Student: The target is a bacterial polymerase nucleotidyl transferase domain-containing protein.

Target sequence: MSEQDRRILDQFTALVRERFQDARIWAFGSRARGNATWESDFDICIVLGQVDQETDRWIRDIAWEVGFENERVITTVVFDFDQFENGPMSESTLVANVLQEGVAS

Starting nanobody, numbered sequentially along the chain: EVQLVESGGGVVQPGGSLRLSCAASGFIISDYNMYWYRQAAGIERELIASISYNGRTKYVKSVKGRFTISRDNSENTMYLQMNSLRAEDTGLYYCATVIYSPPNFRGGQHWGQGTLVTVSS

In silico complex, binder last:
Amino acid sequence: MSEQDRRILDQFTALVRERFQDARIWAFGSRARGNATWESDFDICIVLGQVDQETDRWIRDIAWEVGFENERVITTVVFDFDQFENGPMSESTLVANVLQEGVAS
Amino acid sequence: EVQLVESGGGVVQPGGSLRLSCAASGFIISDYNMYWYRQAAGIERELIASISYNGRTKYVKSVKGRFTISRDNSENTMYLQMNSLRAEDTGLYYCATVIYSPPNFRGGQHWGQGTLVTVSS
Repeated sequence: MSEQDRRILDQFTALVRERFQDARIWAFGSRARGNATWESDFDICIVLGQVDQETDRWIRDIAWEVGFENERVITTVVFDFDQFENGPMSESTLVANVLQEGVAS
Repeated sequence: EVQLVESGGGVVQPGGSLRLSCAASGFIISDYNMYWYRQAAGIERELIASISYNGRTKYVKSVKGRFTISRDNSENTMYLQMNSLRAEDTGLYYCATVIYSPPNFRGGQHWGQGTLVTVSS
């Protein structure tokens, strides 16, 4: 993962943690693997204590702000802890990739 | 079956105006952040403008004050009003969004085919 992308990830994380101090956040996908192009999504997984429609929109707003400032398109996937650990997606390729290849912030 | 279709490109003289349209299908435009990009020959696509899901807008410095992004939620369509066009605005203009689609939570950028804008005297 590039130094520039790590700084962007940490900026994003700092804003999310202003409201959700215990948020768990990873970059994943090509930018985490280090084989991203300029066209690659900036994929971020966020796990929170509780997620509703308002929280999901608020996360997208942060992604929009940080992404535009840094010339990146930030893509977010948001889970609550139970969904991440035990939900239908807990055994998915996406969650496996986050845990195996993700860069934690 | 997310689709984005740009239209409204053409040939204009410097100082002229164009309005581009981005007709969306397969999703509700007001639920997502929407983006305009352009690509001049021989260079990478550049982000030029964005409208957030709640209607806030941002522009890069090279177009700020000349371009205005808007949307019509009843038509599920985004627009880019381009005024005071310059030769350096010539390029292929794309609209884009980022969508998560259940059941696999696969994220990704979705792009249109682009509409060509040529600014020449």

Tutor: All structures and outcomes here are computed predictions, not laboratory measurements.

Student: After V98→L in the binder's CDR3, how well does it bind?

Tutor: Probably far less well than the start. V98 rests against target V73 and T75, whereas leucine leaves no reliable binding arrangement. Both are hydrophobic, so the longer side chain may simply not fit.

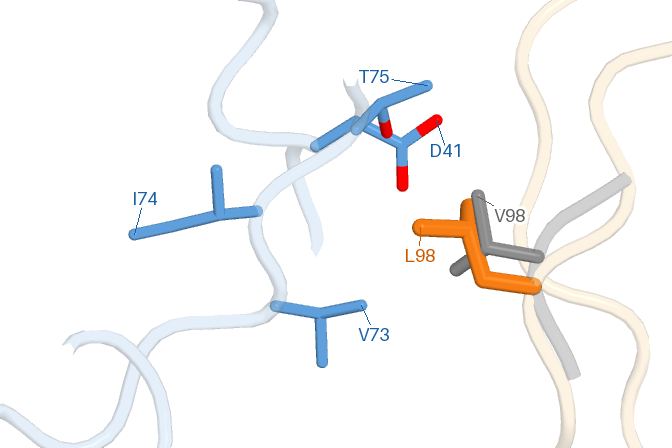
V98→L, with the old side chain gray, the new one orange, and target D41, V73, I74 and T75 blue. These views use one predicted model apiece and draw its polar contacts as dashes; the discussion ignores those that don't recur across predictions.

Student: Is binding diminished by S52→N in CDR2?

Tutor: No, predicted binding is enhanced, and this becomes the running best. Both residues contact target W64, and the larger asparagine may cover its ring better. The gain comes despite binder R56 losing its salt bridge to target D61.

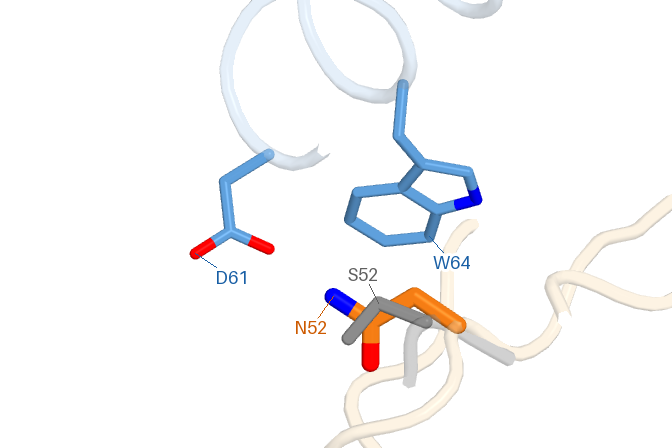
S52→N beside target D61 and W64.

Student: Would K58→T in CDR2 be preferred over the running best?

Tutor: No, the running best is predicted to bind far better. K58 lies against target W64 and F68 and forms a salt bridge with E65. With threonine, the binder cannot be placed reliably, suggesting that lysine's reach or charge matters.

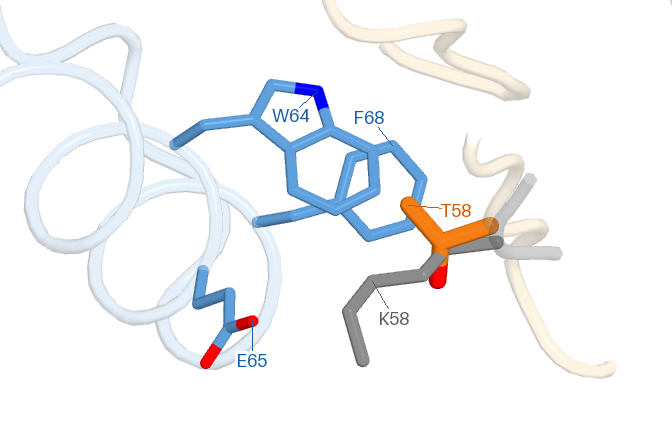
K58→T beside target W64, E65 and F68.

Student: How well does the nanobody bind after Y32→D in CDR1?

Tutor: Probably better than before, so the mutation joins S52→N in the running best. Neither residue touches the target consistently, and the contacts do not explain the gain.

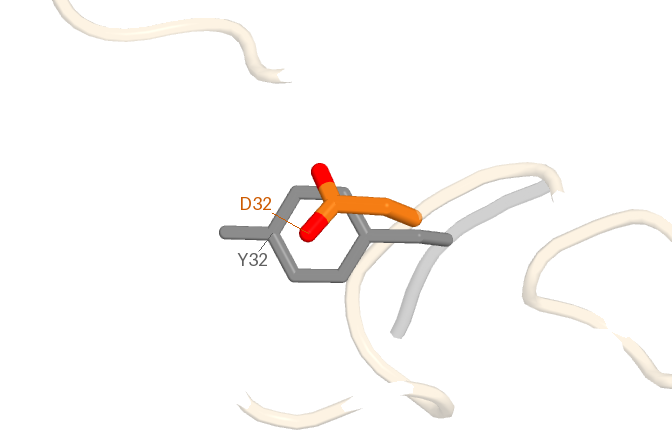
Y32→D, with no target residue near enough to draw.

Student: Does S50→N in CDR2 diminish binding?

Tutor: Yes, greatly, according to the prediction. S50 hydrogen-bonds to target W64 and nestles against both W64 and F68. Asparagine yields no dependable complex; it can form hydrogen bonds too, but may be too bulky beside these rings.

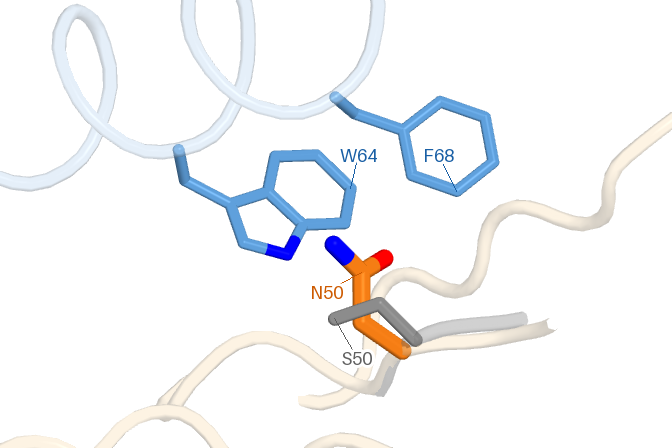
S50→N beside target W64 and F68.

Student: Would K58→Y be preferred for engaging the target?

Tutor: No, its expected binding is far weaker. Tyrosine still meets target W64 and F68, but the E65 salt bridge disappears, and binder V60 loses contact with target F68. An aromatic ring apparently cannot replace the charge pair.

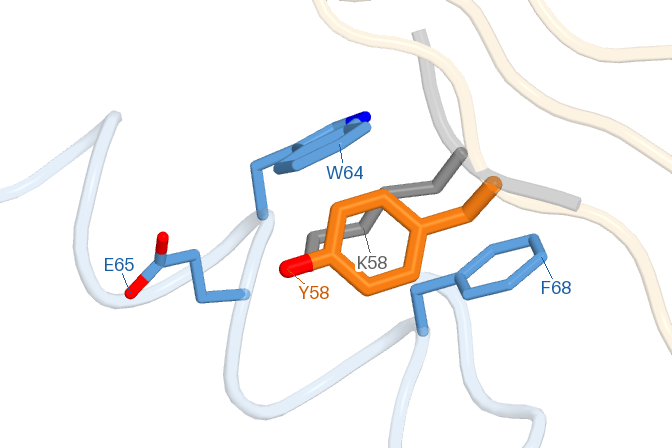
K58→Y beside target W64, E65 and F68.

Student: After Y100→N in CDR3, how well does it bind?

Tutor: Probably about as well as before, so Y100 stays. Tyrosine contacts target R60, T75 and T76, while asparagine keeps only R60. The backbone of binder D31 gains a hydrogen bond to target R60, perhaps offsetting the loss.

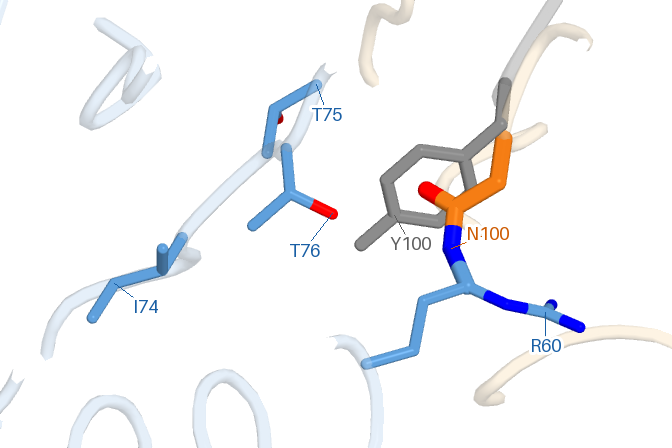
Y100→N near target R60, I74, T75 and T76.

Student: Is binding diminished in the G107→S variant?

Tutor: No, it is predicted to be about the same, and glycine stays. This CDR3 glycine only grazes target D41, D43 and T75, and serine makes no lasting contact, so little seems to be lost.

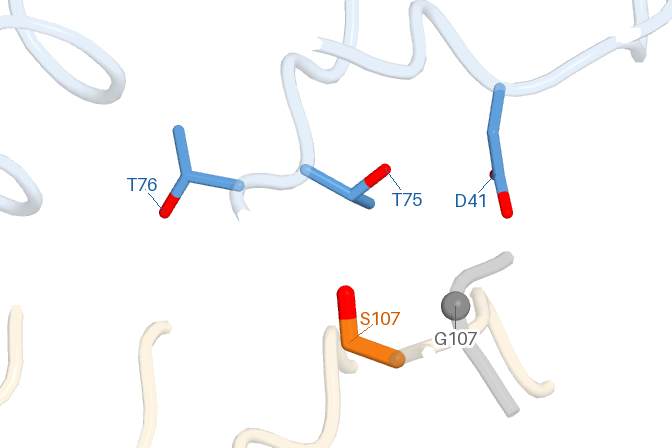
G107→S near target D41, T75 and T76.

Student: Would F105→Y in CDR3 be preferred over the running best?

Tutor: No, neither is expected to bind better. Phenylalanine brushes target T76 and L94, and tyrosine only L94. The added hydroxyl appears to find no partner.

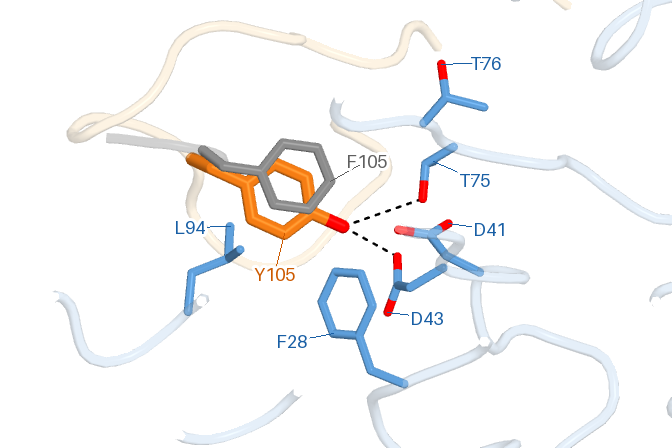
F105→Y with nearby target residues, including T76 and L94.

Student: How well does it bind after S50→M?

Tutor: Probably far less well. Serine's hydrogen bond to target W64 and contact with F68 give way to an uncertain binding arrangement. Methionine is larger and lacks the hydroxyl, and either difference could be responsible.

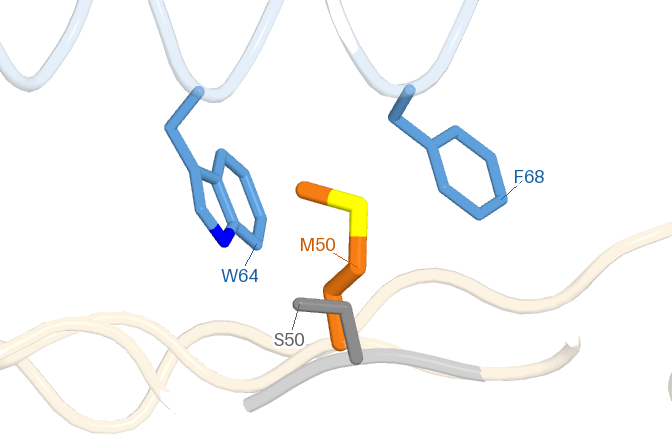
S50→M beside target W64 and F68.

Student: Does N54→D in CDR2 diminish binding?

Tutor: No, modelled binding is essentially unchanged, and N54 stays. Asparagine lightly touches target D61, while aspartate puts a like charge beside it. Binder R56 regains its salt bridge to that residue and binder F105 meets target V77, possibly compensating for the repulsion.

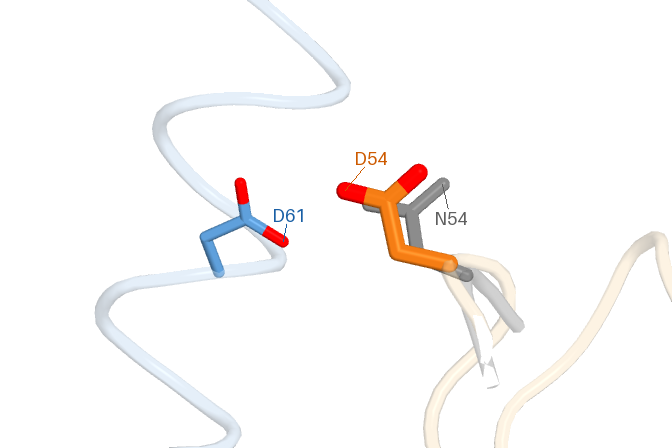
N54→D beside target D61.

Student: Would G108→K in CDR3 be preferred?

Tutor: Yes, it is predicted to bind better, and joins S52→N + Y32→D in the running best. Glycine skims target D41, and lysine skims D41 and T75. Elsewhere, binder L47 and N104 gain contacts with target E71 and M89 respectively, while binder Y100 loses target T76. A shifted loop or positive charge near target D41 may help, though lysine forms no salt bridge.

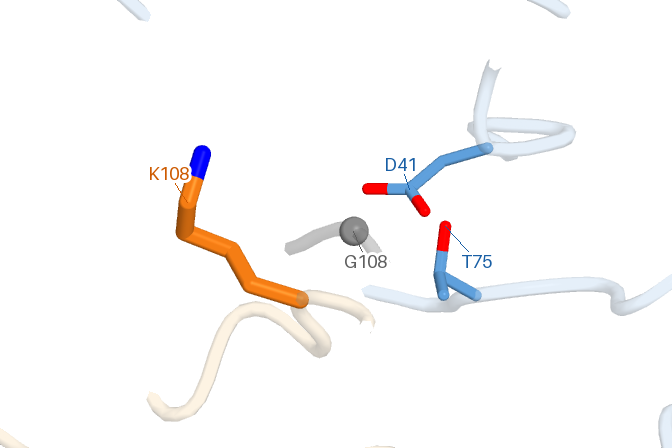
G108→K near target D41 and T75.

Student: After N54→R, how well does it bind?

Tutor: Probably about as well as the running best, so N54 stays. Arginine turns a faint contact with target D61 into a salt bridge, and binder K58 gains one with target E69. However, the arginine also approaches positively charged target R57, which may cancel the benefit.

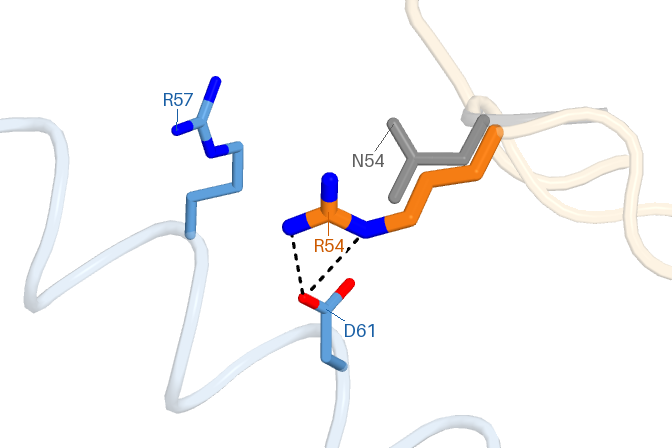
N54→R beside target R57 and D61.

Student: Is binding diminished in the K58→W variant?

Tutor: Yes, predicted binding falls sharply. Tryptophan touches target F68 and E71, giving up W64 and the E65 salt bridge, and binder L47 and S50 both lose target F68. New contacts, including a salt bridge from binder D32 to target R60, apparently cannot compensate.

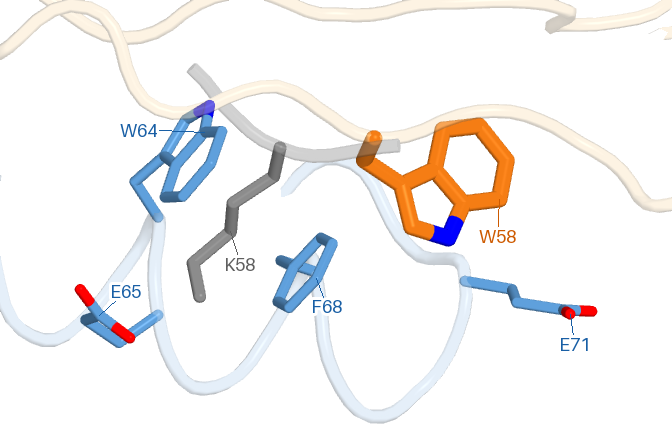
K58→W among target W64, E65, F68 and E71.

Student: Would S50→P be preferred over the running best?

Tutor: No, the running best is expected to bind far better. Proline still sits against target W64 and F68 but loses the hydrogen bond, suggesting that contact alone is insufficient. Other contacts shift too, with binder Y35 losing target V73, so proline's rigid backbone may contribute.

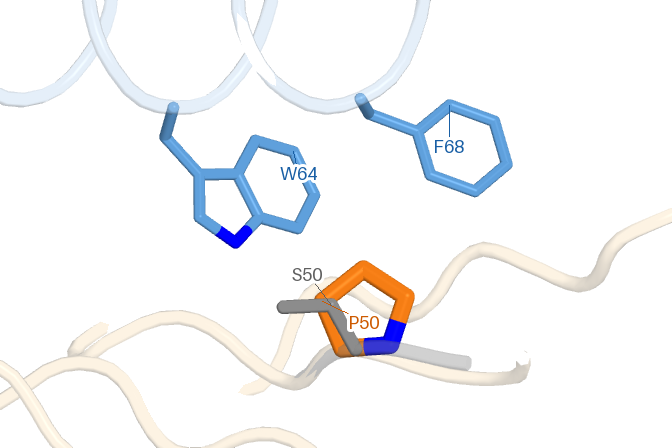
S50→P beside target W64 and F68.

Student: How well does it bind after Q109→L in CDR3?

Tutor: Probably about as well as before, so Q109 stays. Both residues lean on target V73. Leucine also contacts target D41 and hydrogen-bonds to it through the backbone, with no evident benefit.

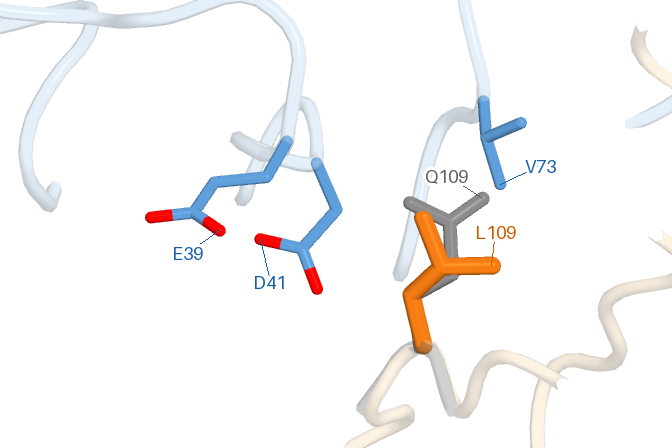
Q109→L near target E39, D41 and V73.

Student: Which design is best overall?

Tutor: The one carrying Y32→D + S52→N + G108→K, which is predicted to bind far better than the start, with a confidently modelled interface.

Its sequence: EVQLVESGGGVVQPGGSLRLSCAASGFIISDDNMYWYRQAAGIERELIASINYNGRTKYVKSVKGRFTISRDNSENTMYLQMNSLRAEDTGLYYCATVIYSPPNFRGKQHWGQGTLVTVSS

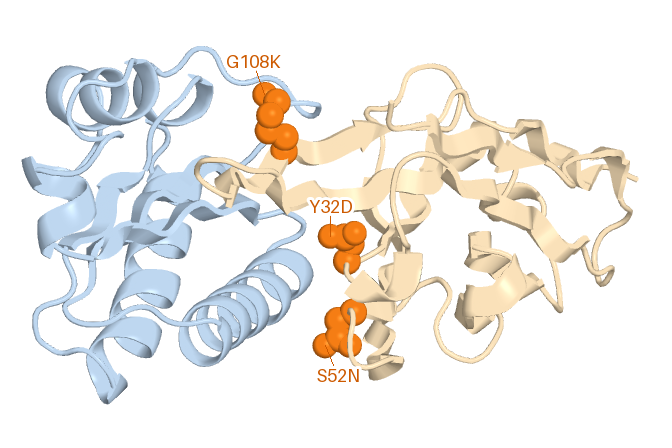
The final complex, with the target pale blue, the binder pale orange and the mutated side chains as orange spheres.

Student: What does this target want from a binder?

Tutor: The predictions favor a close fit around the target helix bearing W64, E65 and F68. Binder N33, Y35, N52 and R56 surround target W64, while binder L47 and V60 meet target F68. Binder positions 50 and 58 touch both rings and appear especially demanding: 50 favors a small, hydrogen-bonding serine, and 58 a long, positive lysine that pairs with target E65.

Along the target's strands, the predictions favor compact valine at binder 98 against target T75. In the final design, binder R106 also forms a salt bridge with target D43, and binder G107 pairs backbones with target T76. Aspartate at binder 32, asparagine at 52 and lysine at 108 are favored for less certain reasons, while 54, 100, 105, 107 and 109 tolerate the mutations tried.

For predicted binding, avoid lengthening binder V98 to leucine, placing a larger residue or proline at 50, or trading the lysine at 58 for a short or aromatic neutral side chain.